# An antibody Fv against the S4 domain of a tyrosine-tRNA ligase

The binder covers a surface made mostly of β-strands, with adjoining loops and a little helix, where aromatic and aliphatic side chains lie beside lysines and arginines. It belongs to the S4 RNA-binding domain of tyrosine-tRNA ligase from Listeria welshimeri serovar 6b.

Target sequence: VNLVDWLVSLGIEPSKRQAREDVTNGAIYINGERQQNVEKVIDASDRIENKFTIVRRGKKKYFLVSY

Starting Fv: VH: QVQLVQSGAEVKKPGSSVKVSCKASGYIFTTYYMNWVRQAPGQGLEYLGIIVPMFGDTNYNEKFKGRVTITADKSTSTAYMELSSLRSEDTAVYYCARSYMGRINGPIEPEVWGQGTMVTVSS VL: DVVMTQSPLSLPVTLGQPASISCRSSQSLLDMFGNTNLYWFQQRPGQSPRRLIYQVSNRDSGVPDRFSGSGSGTDFTLKISRVEAEDVGVYYCMQDIWMLRTFGQGTKLEIK

Backbone model:
């Protein structure tokens, strides 16, 4: 699943436009690492112990995605 | 079984610092917040602050501005709270407590508290 | 800072009778997911605090159904339908909306 689509589908971002802007501007972190590639695909390598992915949006918003 | 085991009681002089540890086990340390709360004898609960272990991000109660530092060591699954420039009113039991992050597709999980660490500040 | 105000601060109660504790927040506790981040804790004598109620009205596992939480906006209530001896302790409301928890002053529940 594409990073932008994934963020919108989870409700972490309100729209694809906002998601692309936030990713491009470096506001999105996956498992502690900044992600600025709007073409990134979220896959099994983004999962902590196959169970979780932690997303930070900006400075104050943290989301735990459970699989 | 989820556990938070804190370091032992400490007696400190005014003006010194104390660092309390909180060793976590039974869960993935980096996927929860870690909170620090204190309770002076006969008093209510007072929040000190929080760390997000995955990122090292912290947020502190303004009352303790400049005196409290919360850290985490991911390799040992241990959180630390350091309080400097100690005063007699800092005498309290200090607790760590894990709490969940904003959950997507997951259940709300129990909040787990450490056993508490008594810190006594006396001249 | 979000200020949490409890009343009463002391609550003597007769065994088997109901008890009610009020909590008011200085601002809304609604987050962007539509959840109201108001929590209730119990601290029995000599023990660490225990969460009873999360997000206003949801009982944690193992919490007896005589405990119930309610409220909206900035006004919240914890009720115990029939107080038992084991309910003695201090009850705290707590908010957790901006990663900076604040607790009410506590309500000491005693059997008279």
């Amino acid at each position: 699943v594409n990073l932008v689509d994934w963020l919108v589908s989870l409700g972490i971002e309100p729209s694809k436009r906002q998601a692309r802007e936030d990713v491009t501007n470096g506001a999105i972190y996956i498992n502690g690492e900044r992600q600025q590639n709007v073409e990134k695909v979220i896959d099994a390598s983004d999962r902590i112990e196959n169970k979780f992915t932690i997303v930070r949006r900006g400075k104050k918003k943290y989301f735990l995605v459970s699989y | 079984q989820v556990q938070l085991v804190q370091s032992g009681a400490e007696v400190k002089k005014p003006g010194s610092s104390v660092k309390v540890s909180c060793k976590a086990s039974g869960y993935i340390f980096t996927t929860y917040y870690m909170n620090w709360v204190r309770q002076a004898p006969g008093q209510g609960l007072e929040y000190l602050g929080i760390i997000v272990p995955m990122f090292g991000d912290t947020n502190y109660n303004e009352k303790f501005k400049g005196r409290v530092t919360i850290t985490a060591d991911k390799s040992t699954s241990t959180a630390y709270m350091e309080l400097s420039s100690l005063r007699s009113e800092d005498t309290a039991v200090y607790y760590c407590a894990r709490s969940y992050m904003g959950r997507i597709n997951g259940p709300i999980e129990p909040e787990v508290w450490g056993q508490g660490t008594m810190v006594t500040v006396s001249s | 800072d979000v200020v949490m105000t409890q009343s009463p601060l002391s609550l003597p109660v007769t065994l088997g009778q109901p008890a009610s504790i009020s909590c008011r927040s200085s601002q809304s506790l609604l987050d962007m997911f539509g959840n109201t981040n108001l929590y209730w804790f119990q601290q029995r004598p000599g023990q660490s605090p225990r969460r009873l109620i999360y997000q206003v009205s949801n009982r944690d596992s193992g919490v007896p159904d005589r405990f119930s939480g309610s409220g909206s906006g900035t006004d919240f209530t914890l009720k115990i339908s029939r107080v038992e001896a084991e309910d003695v302790g201090v009850y705290y409301c707590m908010q957790d909306i901006w990663m900076l928890r604040t607790f009410g002053q506590g309500t000491k529940l005693e059997i008279k």

All structures and binding effects here come from calculation, not experiment. Binder residues are marked VH or VL and numbered sequentially along each chain. Each mutant is built on, and compared with, the incumbent: the best design so far.

## 1. VH p.Asn105Gly

This CDR-H3 mutation leaves computed binding about level and is not kept. Asparagine only grazes target Leu10, Val65 and Ser66, and glycine still brushes Ser66, so there seems little to lose.

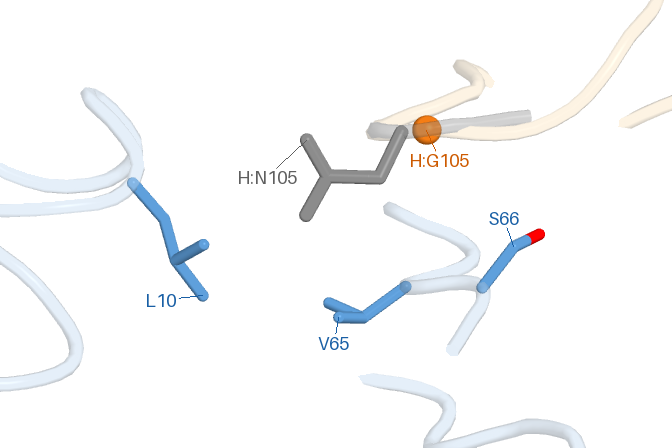
VH p.Asn105Gly, with the old side chain gray, the new residue orange, and target Leu10, Val65 and Ser66 blue. Throughout, dashed lines are the polar contacts of just the one model drawn; only those that persist from model to model count as bonds in the text.

## 2. VH p.Asp57Asn

Computed binding goes down sharply with this CDR-H2 mutation, and the incumbent stays. Aspartate forms a salt bridge with target Arg56 and both hydrogen-bonds to and rests against Tyr62. Losing the charge could matter, but the mutant yields no reliable pose to support that explanation.

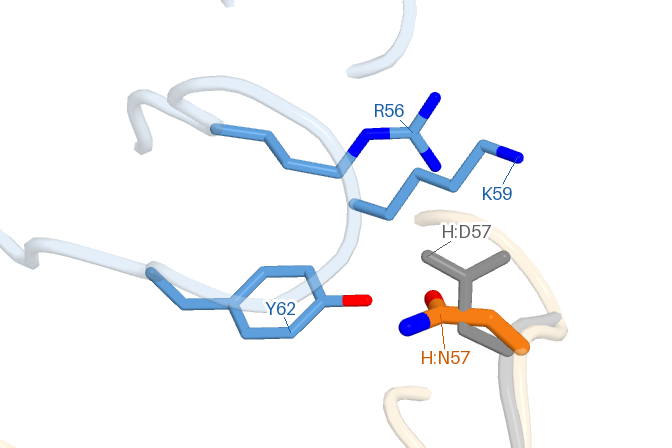
VH p.Asp57Asn laid onto the earlier design's pose, beside target Arg56, Lys59 and Tyr62.

## 3. VH p.Gly102Ile

The calculation favors this CDR-H3 mutant, which becomes the incumbent. Glycine makes a backbone-to-backbone hydrogen bond with target Leu64. Isoleucine keeps it, adds another with Tyr62, and lies against Phe63. A β-branched residue prefers an extended backbone, so it plausibly helps the loop pair with the target strand while covering an aromatic ring.

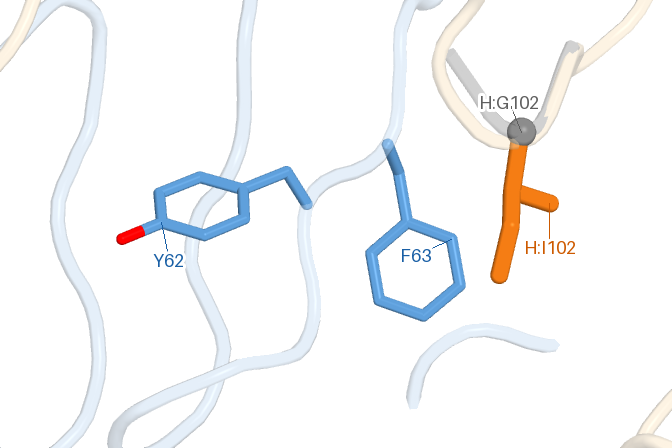
VH p.Gly102Ile with target Tyr62 and Phe63.

## 4. VL p.Trp98Asp

Computed binding goes up, and this CDR-L3 mutation is carried forward. Tryptophan skims target Lys60 and Lys61, while aspartate skims only Lys60. An acid near lysines looks attractive, but no salt bridge appears, and these faint contacts do not explain the gain.

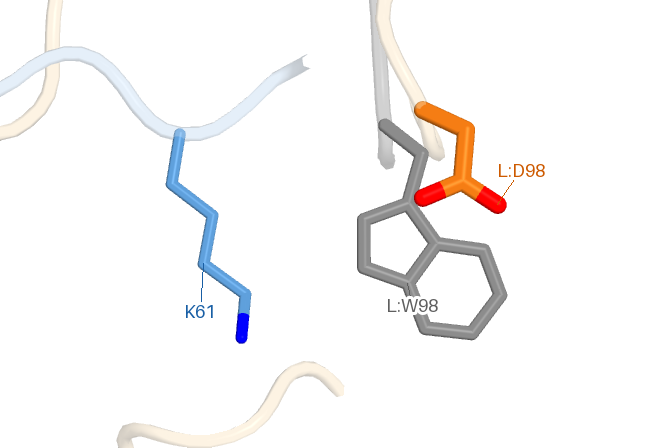
VL p.Trp98Asp with target Lys61.

## 5. VL p.Met99Arg

Arginine at this CDR-L3 position is strongly disfavored by the calculation and is dropped. Methionine sits against target Lys60 and Tyr62. The mutant docks differently, with arginine touching target Tyr67 and hydrogen-bonding to its backbone. A positive charge may fit poorly beside Lys60 in the original pose.

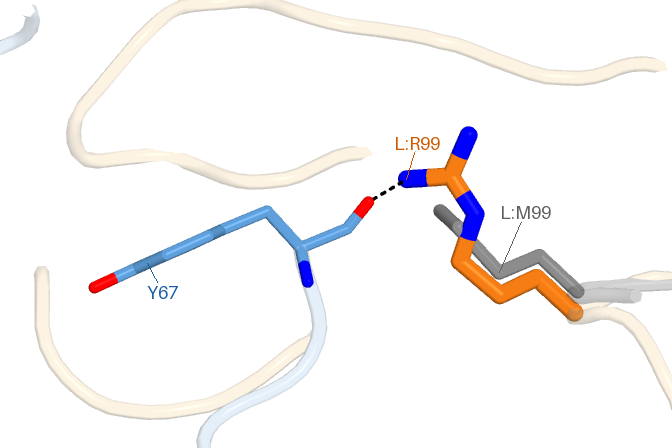
VL p.Met99Arg with target Tyr67, the old binder laid onto the new pose.

## 6. VH p.Tyr33Phe

Removing this CDR-H1 hydroxyl raises computed binding, giving a new incumbent. Either ring meets target Tyr62, and elsewhere VH Ile104 regains a contact with target Ile12 seen in the starting design. The hydroxyl may be costly to take out of water, though the unchanged local contact cannot establish that.

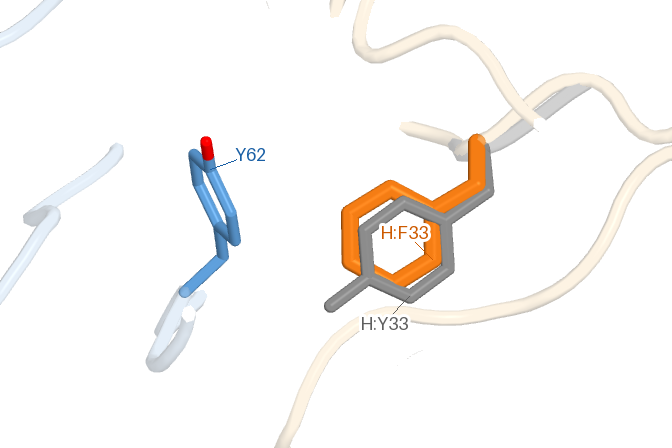
VH p.Tyr33Phe with target Tyr62.

## 7. VH p.Tyr100Asn

This CDR-H3 mutation is favored by the calculation and joins the incumbent. Neither residue touches the target consistently, so the contacts offer no explanation. An indirect effect on loop shape is possible.

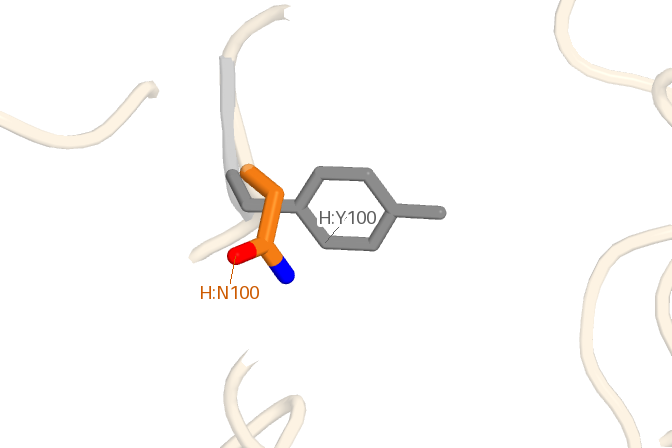
VH p.Tyr100Asn, with no target residue close enough to draw.

## 8. VH p.Thr31Arg

Computed binding falls with this CDR-H1 mutation, so threonine stays. Both residues lie against target Phe52 and Leu64. VH Met101 gains target Phe63, but VH Ile28 loses target Glu49 and VH Met54 loses target Ile48. A long, charged side chain on this hydrophobic patch may unsettle its neighbors.

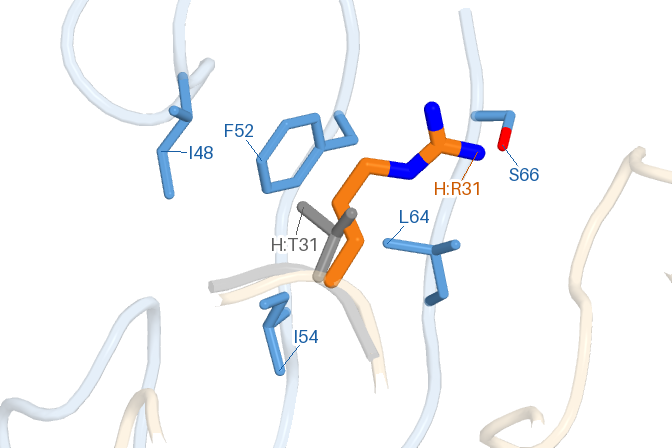
VH p.Thr31Arg with target Ile48, Phe52, Ile54, Leu64 and Ser66.

## 9. VH p.Phe55Met

The calculation has no clear preference at this CDR-H2 position, and phenylalanine remains. Methionine preserves the ring's contacts with target Tyr29, Gly32, Arg56 and Tyr62 but loses Ile54, while VH Met101 picks up target Phe63. A flexible hydrophobic side chain apparently covers this patch about as well.

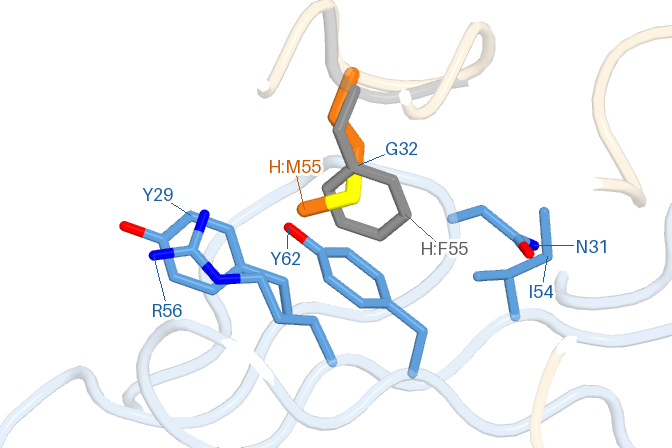
VH p.Phe55Met with target Tyr29, Asn31, Gly32, Ile54, Arg56 and Tyr62.

## 10. VH p.Ile104Gln

The calculation disfavors this CDR-H3 mutation, and it is set aside. Isoleucine nestles among target Leu10, Ile12, Phe63 and Val65, with backbone hydrogen bonds to Leu64 and Ser66. Glutamine retains only the Leu10 contact, suggesting that a polar amide cannot anchor the loop here.

Elsewhere, VH Arg103 loses target Leu64 and VL Met32 loses target Lys61. New contacts from VH Thr31 to target Ile48 and VH Phe55 to target Asn31 apparently fail to compensate, even with a salt bridge from VL Asp98 to target Lys61.

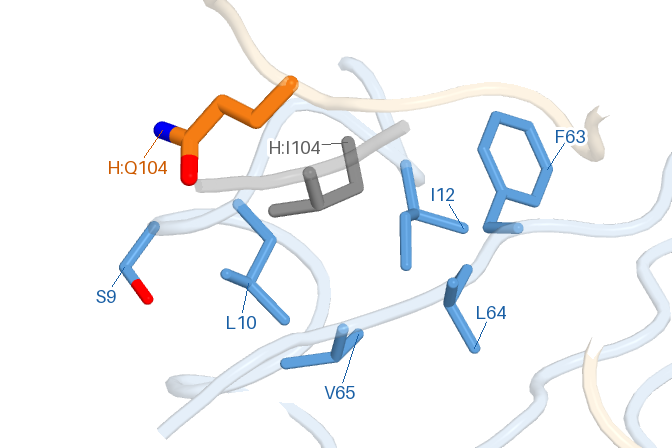
VH p.Ile104Gln with target Ser9, Leu10, Ile12, Phe63, Leu64 and Val65.

## 11. VH p.Asn105Gly

On the current incumbent, this mutation again makes little difference to computed binding and is not adopted. A glancing contact with target Leu10 disappears and one with Ser66 persists. VH Thr31 gains target Ile48 and VH Phe55 gains target Asn31, without evident benefit.

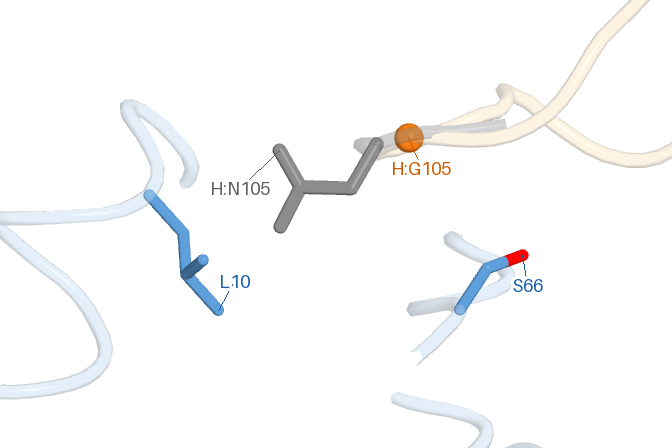
VH p.Asn105Gly with target Leu10 and Ser66.

## 12. VH p.Asn59Asp

Computed binding holds steady with this CDR-H2 mutation, and the incumbent stands. Both residues only brush target Lys60, so the added charge is probably too loosely placed to help.

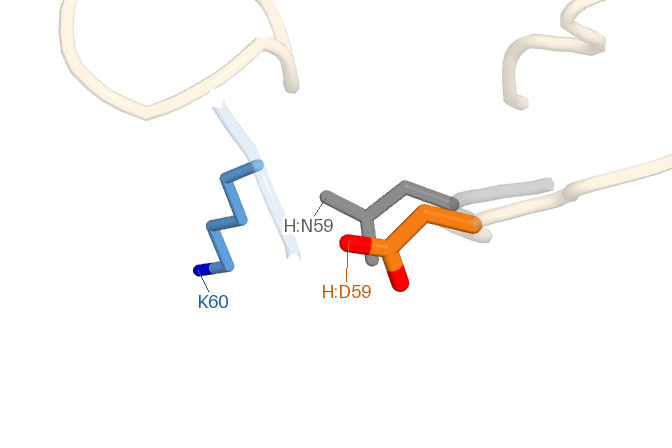
VH p.Asn59Asp with target Lys60.

## 13. VH p.Arg103Tyr

Tyrosine at this CDR-H3 position lowers computed binding and is discarded. Both side chains rest on target Leu64, leaving the decline unexplained by the contacts.

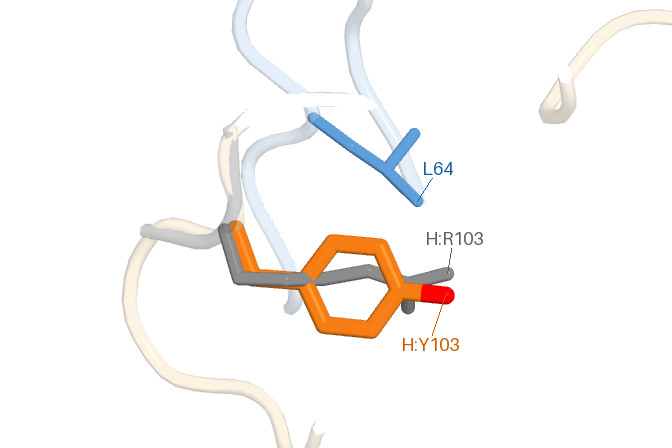
VH p.Arg103Tyr with target Leu64.

## 14. VH p.Asp57Asn

This time computed binding is essentially unchanged, and aspartate is retained. Asparagine keeps the hydrogen bond to target Tyr62 but gives up the packing against it and the Arg56 salt bridge. VH Met101 gains target Phe63. The contrast with mutant 2 suggests that the mutations adopted since then make the salt bridge dispensable.

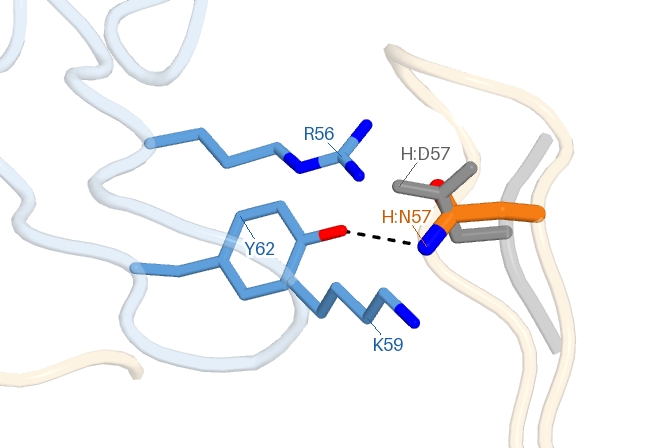
VH p.Asp57Asn with target Arg56, Lys59 and Tyr62.

## 15. VL p.Asp98Arg

Reversing this CDR-L3 charge hardly moves computed binding, so the incumbent stays. Either residue just grazes target Lys60. The gain in mutant 4 therefore seems to owe more to removing tryptophan than to adding an acid.

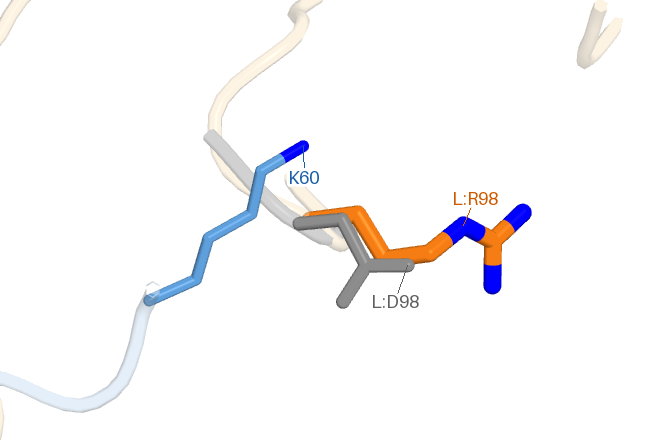
VL p.Asp98Arg with target Lys60.

## 16. VL p.Met99Gln

Glutamine is neither favored nor disfavored by the calculation, and methionine remains. Contact with target Tyr62 survives, while packing against Lys60 gives way to a hydrogen bond with its backbone. Polarity seems acceptable here, which points to arginine's charge or length as the trouble in mutant 5.

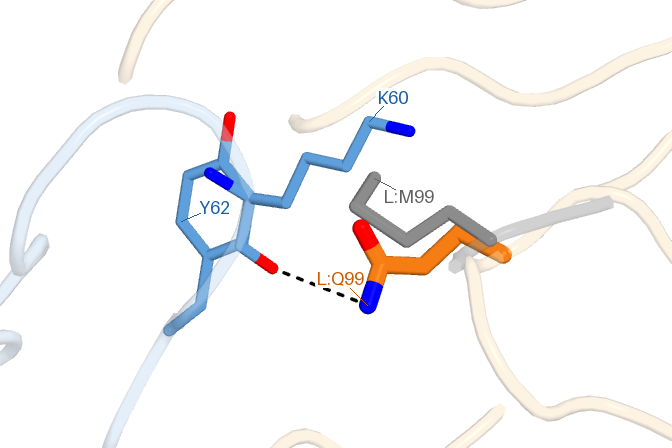
VL p.Met99Gln with target Lys60 and Tyr62.

## The final design and what the target wants

The best design is mutant 7, combining VH p.Tyr33Phe/p.Tyr100Asn/p.Gly102Ile with VL p.Trp98Asp. Its computed binding is far better than that of the starting Fv.

Final Fv: VH: QVQLVQSGAEVKKPGSSVKVSCKASGYIFTTYFMNWVRQAPGQGLEYLGIIVPMFGDTNYNEKFKGRVTITADKSTSTAYMELSSLRSEDTAVYYCARSNMIRINGPIEPEVWGQGTMVTVSS VL: DVVMTQSPLSLPVTLGQPASISCRSSQSLLDMFGNTNLYWFQQRPGQSPRRLIYQVSNRDSGVPDRFSGSGSGTDFTLKISRVEAEDVGVYYCMQDIDMLRTFGQGTKLEIK

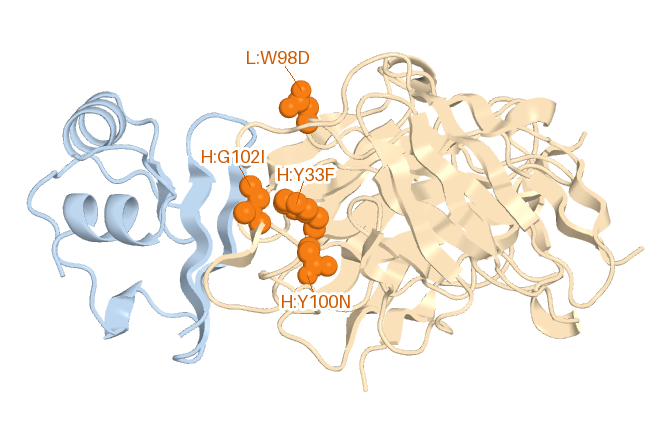
The final complex, target pale blue and binder pale orange, with side chains that differ from the start as orange spheres.

The predictions favor a CDR-H3 that pairs its backbone with target Tyr62, Leu64 and Ser66. Isoleucines at VH 102 and 104 suit this arrangement: both cover target Phe63, and the latter also reaches Leu10, Ile12 and Val65.

Around target Tyr62, they favor phenylalanine over tyrosine at VH 33, and accept phenylalanine or methionine at VH 55 and an uncharged methionine or glutamine at VL 99. Aspartate at VH 57, facing target Arg56, is the safer choice because asparagine matches it only in the improved background. Asparagine at VH 100 and arginine at VH 103 are each preferred to tyrosine, for reasons the contacts do not reveal.

The predictions argue against arginine at VH 31 or VL 99, glutamine at VH 104, and tryptophan at VL 98. Changing charges that merely skim target Lys60 brings no clear computed benefit.